The binder covered a face of an ACT domain-containing protein from Actinomycetes, made up of two helices and the loops beside them. This surface mixed charged side chains, many of them basic, with small hydrophobic patches. The binder was an antibody Fv, numbered here sequentially along each chain.

Target sequence: MSLGVAEPDLDVPDCDGPDGDVPERAGRTVTVFTARVVETRGLLARIAVQLNPYDVRELALSLEDNQLQVTVEGNGFDANRVAARLDKIVGVLDVTYS

Starting design: VH: EVQLEQSGAELMKPGASVKISCKATGYTYTPNDAEWIKQRPGHSLEWIGEIFVENEEPYYNEKVKGKVTFTADASSNTAYMQLSSLTSEDSAVYYCARDQSQEDYWGQGTTLTVSS VL: DIELTQSPATLSVTPGDSVSLSCRASQSIYLVLHWYQQKSHESPRLLIKYASISLSGIPSRFSGSGSGTDFTLSINSVETEDFGVYFCQQDIEYPFTFGGGTKLDIK

Computed backbone of the complex, before any changes:
Amino acid sequence: MSLGVAEPDLDVPDCDGPDGDVPERAGRTVTVFTARVVETRGLLARIAVQLNPYDVRELALSLEDNQLQVTVEGNGFDANRVAARLDKIVGVLDVTYS
Amino acid sequence: EVQLEQSGAELMKPGASVKISCKATGYTYTPNDAEWIKQRPGHSLEWIGEIFVENEEPYYNEKVKGKVTFTADASSNTAYMQLSSLTSEDSAVYYCARDQSQEDYWGQGTTLTVSS
Amino acid sequence: DIELTQSPATLSVTPGDSVSLSCRASQSIYLVLHWYQQKSHESPRLLIKYASISLSGIPSRFSGSGSGTDFTLSINSVETEDFGVYFCQQDIEYPFTFGGGTKLDIK
């Protein structure tokens, strides 16, 4: 689910100072992380605290399918680092993203 | 079965540069994040930073900016750390580590001695 | 940076004693606190992740507790192989940091 549709890729020729570049919501990156999970006590809580720094648009955890999917939106975040951070969580394995 | 093998001990003079390697064998997991940790004699562990081996994206502790450069070779599953402009403060044991879910792997450590 | 303060700095005990090692964080790190053991001339070894989750193969006499800013590693009935230095570590916020360590010595 995307909540940020109202401020999208504004066709706005703005300048915000020395950088000269003002990416709006339209310039934000959306990345979907997928992982396999092993059911353990406290798994959801561990996932939540590690995702706290990020703008999470969707989180789906299926213990029946042993799957986690997290959609993160933001400017300039490093997807490899998010994936590595998730991979360190007890019970989260095989993290990939697209 | 993952094993991290670091390059051997180094004895260096002030002002020189050194490159320490950390090769992983038996590795079957992704993502492949290598961390580097410094331990001076009688001191605690200090996190230097990390590098994602597959695409060589490093992150450095601000305290080591300008001193340390991380590189990696994905084909050989080897991470490297280069220290430049060596001083006696760089004398320490340096560890590489990889931490995944419930698995913890550390190299044997590489002792660097910087003496005049 | 998040500072982790460990106490005591040194703890002298006789095998069979039970001990508790403290780690206090300068700000809340929720449950994201890990405990390592380092014996003389060895690499560190991870014992406990996320305050209380023991890794496979770690003796049951080791346990961890706490959340927020105050964390404890407990060793019930210390054995001779347990002597060494114990470090706490957080990895919720860059840069990752370690505590100063608690040395567990034989009395």

All structures and binding changes described here were computed, and none was observed experimentally.

At the start, the heavy chain lay along the target helix running through N80, A84 and K88 and reached the following loop. The light chain covered R46, V49 and Q50 on the other helix, as well as loop residue V90. Each candidate was made from the best design so far, called the parent, and compared with it.

The first candidate carried heavy-chain D33E+E57Q. D33 had rested against target A84 and formed a salt bridge with K88, while E57 sat near the like charge of target D78. The candidate was predicted to bind more weakly, and the starting design remained the parent. No reliable binding geometry emerged. The longer glutamate may have fitted poorly beside A84, but the two mutations could not be judged separately.

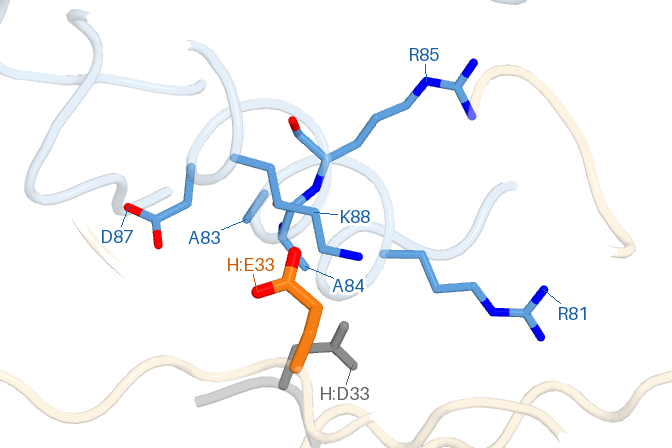
Heavy-chain D33E is overlaid on the parent's pose near target A84 and K88, with the old side chain gray, the new one orange and target residues blue. The close-ups each come from a single predicted structure, whose polar contacts are dashed; the text goes by what most predictions agree on, which may be fewer bonds.

Heavy-chain D33N+F52I changed the same aspartate, along with a phenylalanine that lay against target N80. This pair was predicted to bind more tightly and became the parent. N33 kept the A84 contact without the salt bridge, and I52 touched both N80 and R81. Heavy-chain E57 gained a backbone hydrogen bond to R81, while light-chain Y94 lost its packing there. The smaller, branched isoleucine may have let its loop settle closer to the helix, though either mutation could have supplied the gain.

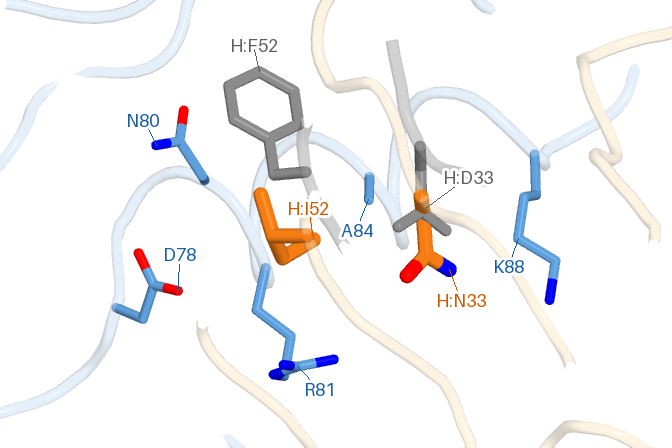
Heavy-chain F52I and D33N are shown with target N80, R81, A84 and K88.

Heavy-chain Q100S shortened a CDR-H3 side chain that only grazed target D87 and K88. Predicted binding was much weaker, and the mutation was not kept. The candidate could not be placed on the target with confidence. Such light contacts did not explain so large a loss.

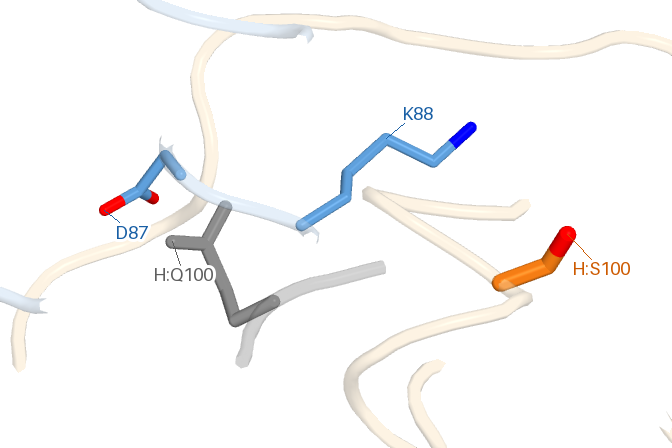
Heavy-chain Q100S is overlaid on the parent's pose beside target D87 and K88.

Next came heavy-chain S101Y + light-chain E93G. S101 shared a backbone-to-backbone hydrogen bond with target D87 and also bonded to the backbone of I89, G91 and V92. E93 had no lasting target contact. The candidate was predicted to bind far more weakly, and its position was uncertain. A tyrosine ring was probably too large for the serine's niche, although the glycine could also have loosened CDR-L3.

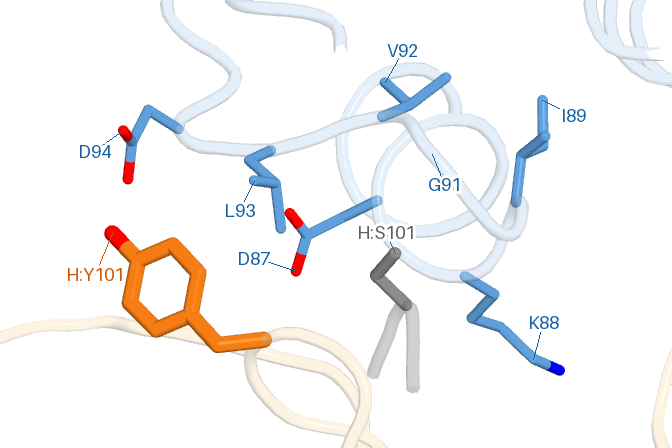
Heavy-chain S101Y is overlaid on the parent's pose among target D87, I89, G91 and V92.

Light-chain D91I+Y94L altered two CDR-L3 residues. D91 formed a salt bridge with target K88, and Y94 brushed R81. A large drop in binding was predicted, with no dependable model of the complex. Burying a lysine without a charged partner is generally costly, which made D91I the likelier cause, though this pair did not isolate it.

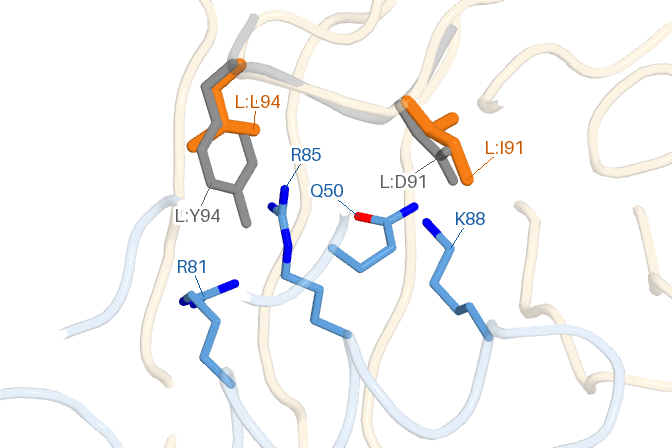
Light-chain D91I and Y94L are overlaid on the parent's pose near target R81 and K88.

Heavy-chain S101G + light-chain D91E removed the side chain that bonded to the target loop and lengthened the acid paired with K88. This candidate was also predicted to bind much more weakly, and it found no convincing placement. Glycine has no hydroxyl to offer the loop, while glutamate keeps the charge but moves it outward. Either could have disturbed a closely fitted polar network.

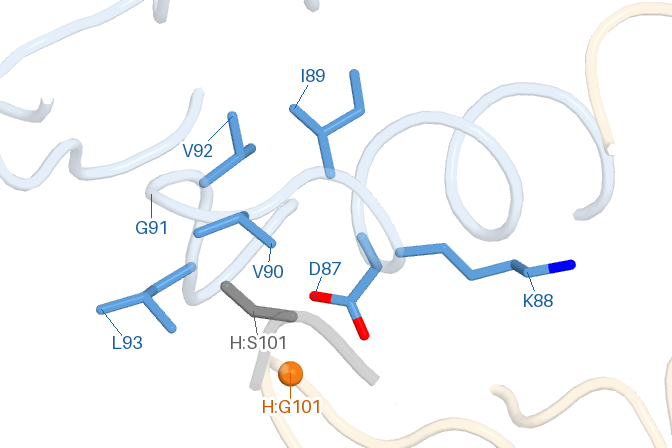
Heavy-chain S101G is overlaid on the parent's pose beside target D87 through L93.

In heavy-chain E54D + light-chain Y50K, the glutamate had made no consistent contact. The tyrosine had lain against target R46, I89 and V90 and hydrogen-bonded to Q50. Binding was predicted to be far weaker. The Fv docked differently, with D54 forming a salt bridge to target R85, and K50 pairing with D87 and bonding to the backbone of L93. These new bonds apparently did not make up for the original fit, in which a lysine would have replaced a well-packed ring next to the positive R46.

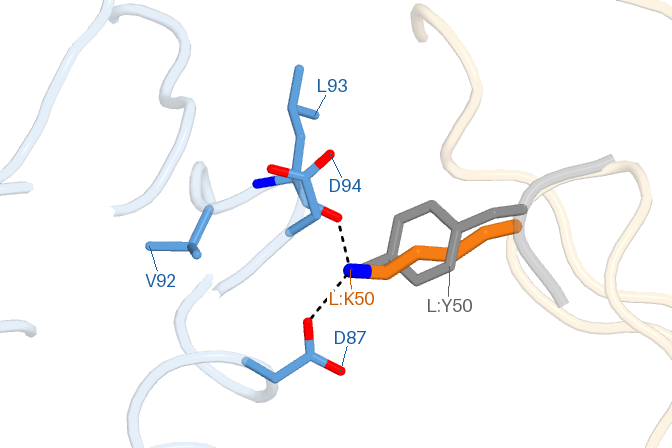
Light-chain Y50K is shown near target D87 and L93, with the parent superimposed on the candidate's pose.

Heavy-chain P58A + light-chain I92L replaced a proline at the fringe of target R81 and an isoleucine whose backbone hydrogen-bonded to R85. Predicted binding was essentially unchanged, so the parent stayed. A58 still grazed R81, and L92 kept the hydrogen bond. A bond made through the backbone can survive a side-chain swap, which probably accounted for the tolerance at light-chain position 92.

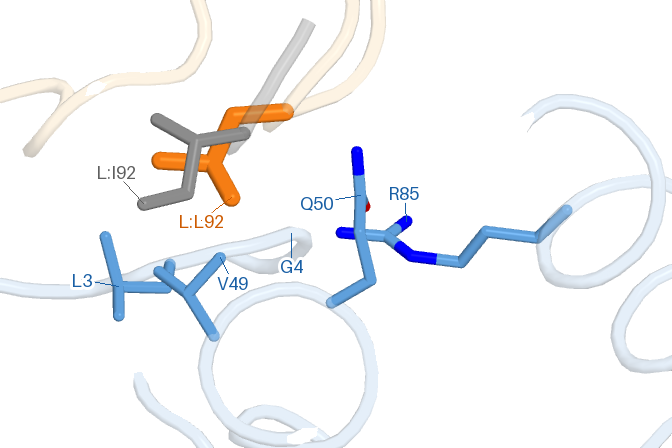
Light-chain I92L is shown with target V49, Q50 and R85.

Heavy-chain S101E changed only the serine that bonded to target D87 and the following loop. The candidate was predicted to bind much more weakly, and its docking was unresolved. Glutamate is longer and negative, and cannot donate a hydrogen bond to backbone carbonyls as a hydroxyl can. Together with the tyrosine and glycine candidates, this suggested that the site needed a small hydrogen-bonding side chain.

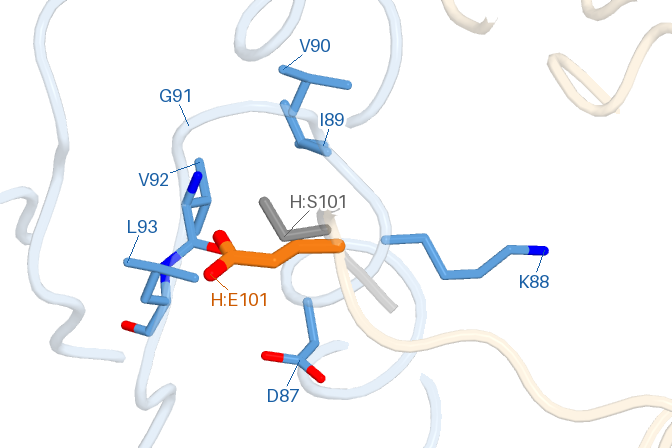
Heavy-chain S101E is overlaid on the parent's pose near target D87, I89, G91 and V92.

Heavy-chain I52A + light-chain Y50R trimmed the side chain resting on target N80 and R81 and replaced the ring contacting R46, Q50, I89 and V90. The prediction was for far weaker binding, with no trustworthy arrangement of the complex. Alanine may have left a gap against the helix, and arginine, like lysine before it, would have brought positive charge close to R46.

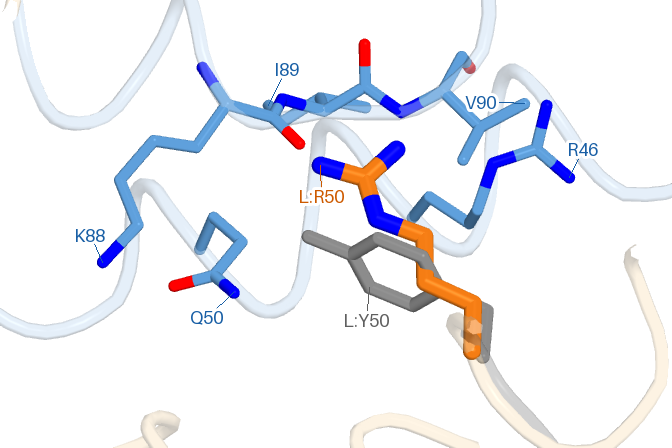
Light-chain Y50R is overlaid on the parent's pose among target R46, Q50, I89 and V90.

Light-chain D91L altered only the aspartate paired with target K88. It was predicted to bind much more weakly and gave no settled geometry. Leucine resembles aspartate in shape but has no charge, so the missing salt bridge was the likely cause. The earlier glutamate candidate hinted that length mattered too, though it had carried another mutation.

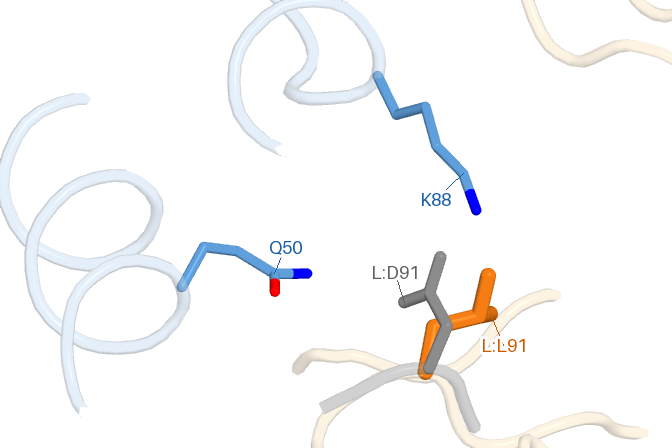
Light-chain D91L is overlaid on the parent's pose beside target Q50 and K88.

Heavy-chain Y59V + light-chain V32I changed a tyrosine that by now only skimmed target R81 and a valine that touched V49. The candidate was predicted to bind about as tightly as the parent and was not carried forward. V59 packed against R81, I32 reached Q50 as well as V49, and heavy-chain P31 picked up N80. The added contacts brought no clear benefit, perhaps because they were too slight.

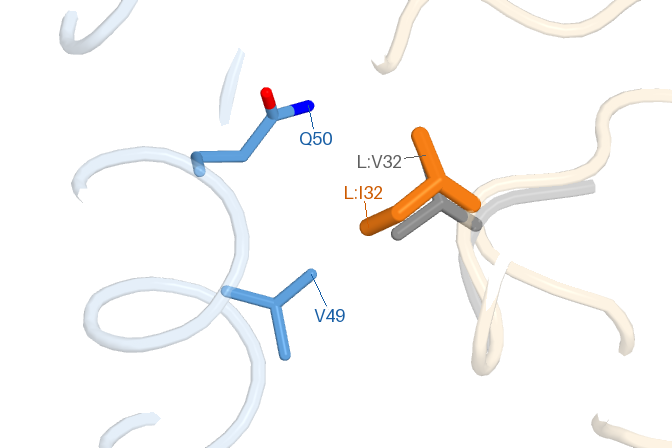
Light-chain V32I is shown with target V49 and Q50.

Light-chain I53F put an aromatic ring in CDR-L2, where isoleucine had contacted target R46 and V90. Tighter binding was predicted, and this candidate became the parent. F53 kept V90 and now lay against T40 instead of R46. The broader ring probably covered more nonpolar surface by spanning the two target loops. As the only mutation, it could be credited with the gain.

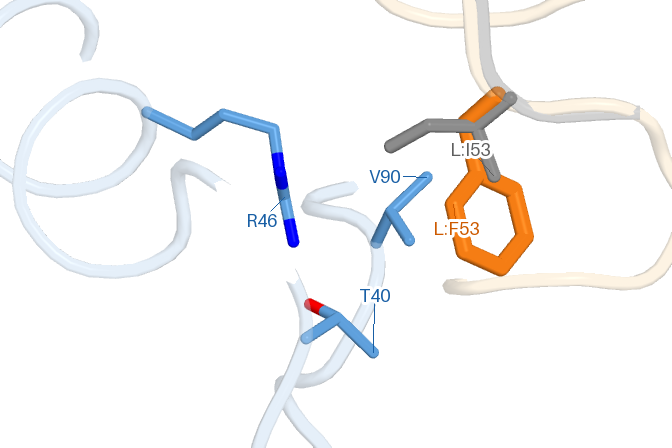
Light-chain I53F is shown with target T40, R46 and V90.

Light-chain Y50F+F53R removed the hydroxyl from the tyrosine bonded to target Q50 and replaced the ring lying on T40 and V90. This pair was predicted to bind far more weakly, and its orientation on the target was unclear. Phenylalanine could not have kept the side-chain hydrogen bond, and arginine would have faced a patch flanked by R41 and R46. Their separate costs remained unknown.

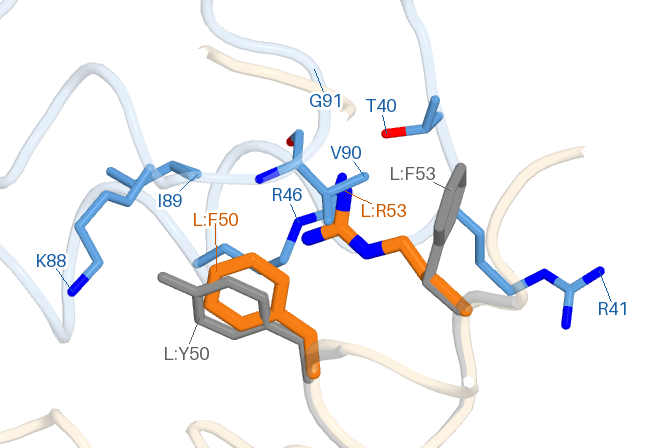
Light-chain Y50F and F53R are overlaid on the parent's pose near target T40, R41, R46 and V90.

Light-chain F96R replaced a CDR-L3 ring that made only glancing contact with target K88. Predicted binding fell sharply, and no credible complex was obtained. A positive charge there may have repelled K88 or competed for its acidic partners. This part of CDR-L3 also commonly packs against the heavy chain, so the Fv itself may have been disturbed.

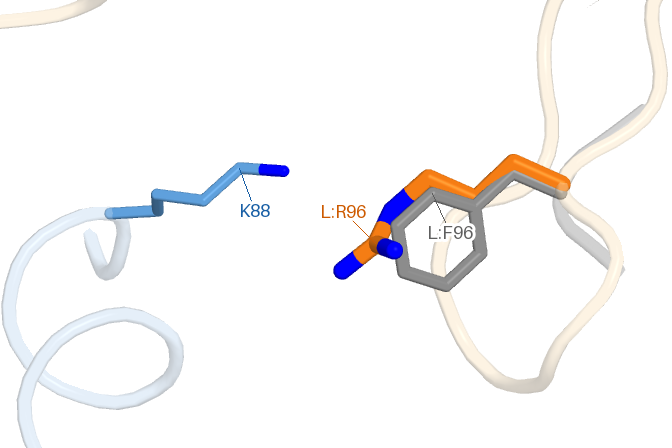
Light-chain F96R is overlaid on the parent's pose next to target K88.

Heavy-chain N55D+Q100S changed an asparagine that lightly touched target D78 and N80 and a glutamine that, in this parent, hydrogen-bonded to D87. The candidate was predicted to bind more tightly and replaced the parent. D55 hydrogen-bonded to N80 despite the nearby like charge of D78, while S100 only grazed D87 and K88. Heavy-chain D99 gained a salt bridge with K88, and light-chain F53 reached R41. Meanwhile, heavy-chain S101 lost its bonds to I89 and G91, and heavy-chain Q102 left V90.

The new polar contacts may have outweighed those losses. Q100S alone had been strongly unfavorable in an earlier parent, so its effect may have depended on N55D or light-chain I53F. Neither mutation in this pair could be credited by itself.

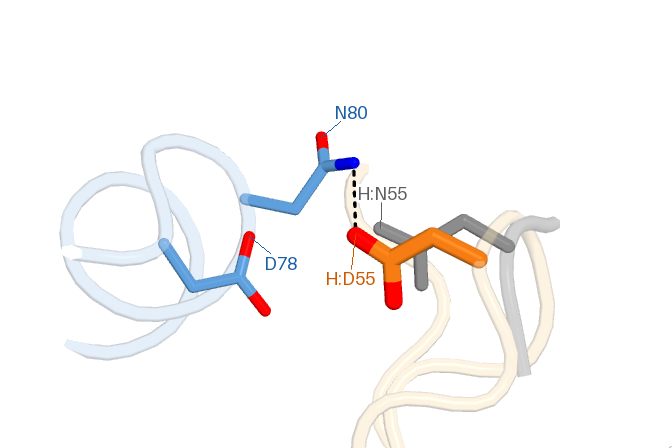
Heavy-chain N55D is shown with target D78 and N80.

That candidate was the best design overall, carrying heavy-chain D33N+F52I+N55D+Q100S and light-chain I53F. It was predicted to bind far more tightly than the starting design, with a confidently modelled interface.

Final design: VH: EVQLEQSGAELMKPGASVKISCKATGYTYTPNNAEWIKQRPGHSLEWIGEIIVEDEEPYYNEKVKGKVTFTADASSNTAYMQLSSLTSEDSAVYYCARDSSQEDYWGQGTTLTVSS VL: DIELTQSPATLSVTPGDSVSLSCRASQSIYLVLHWYQQKSHESPRLLIKYASFSLSGIPSRFSGSGSGTDFTLSINSVETEDFGVYFCQQDIEYPFTFGGGTKLDIK

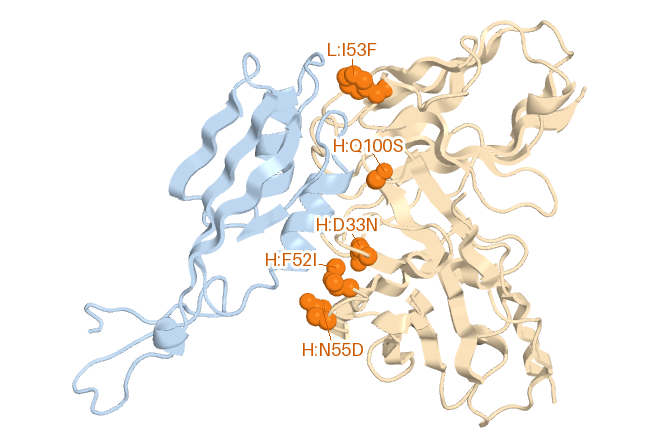
The final complex is shown with the target pale blue, the binder pale orange and side chains that differ from the start as orange spheres.

The predictions favored an acidic setting for target K88, supplied by light-chain D91 and heavy-chain E35 and D99, although heavy-chain position 33 could be a neutral asparagine. They favored a small hydroxyl side chain at heavy-chain 101, against the target backbone near D87 and V92. On the light chain, they favored aromatic rings around target V90: tyrosine at 50, which also bonded to Q50, and phenylalanine at 53. Near target N80 and R81, the preferred design had a branched hydrophobic residue at heavy-chain 52 and a hydrogen-bond acceptor at 55, though both arrived with other mutations.

The predictions argued against removing the charge of light-chain D91, replacing heavy-chain S101, or placing positive side chains near target R46 and K88. Modest swaps at heavy-chain 58 and 59 and light-chain 32 and 92 were tolerated, but offered no predicted gain.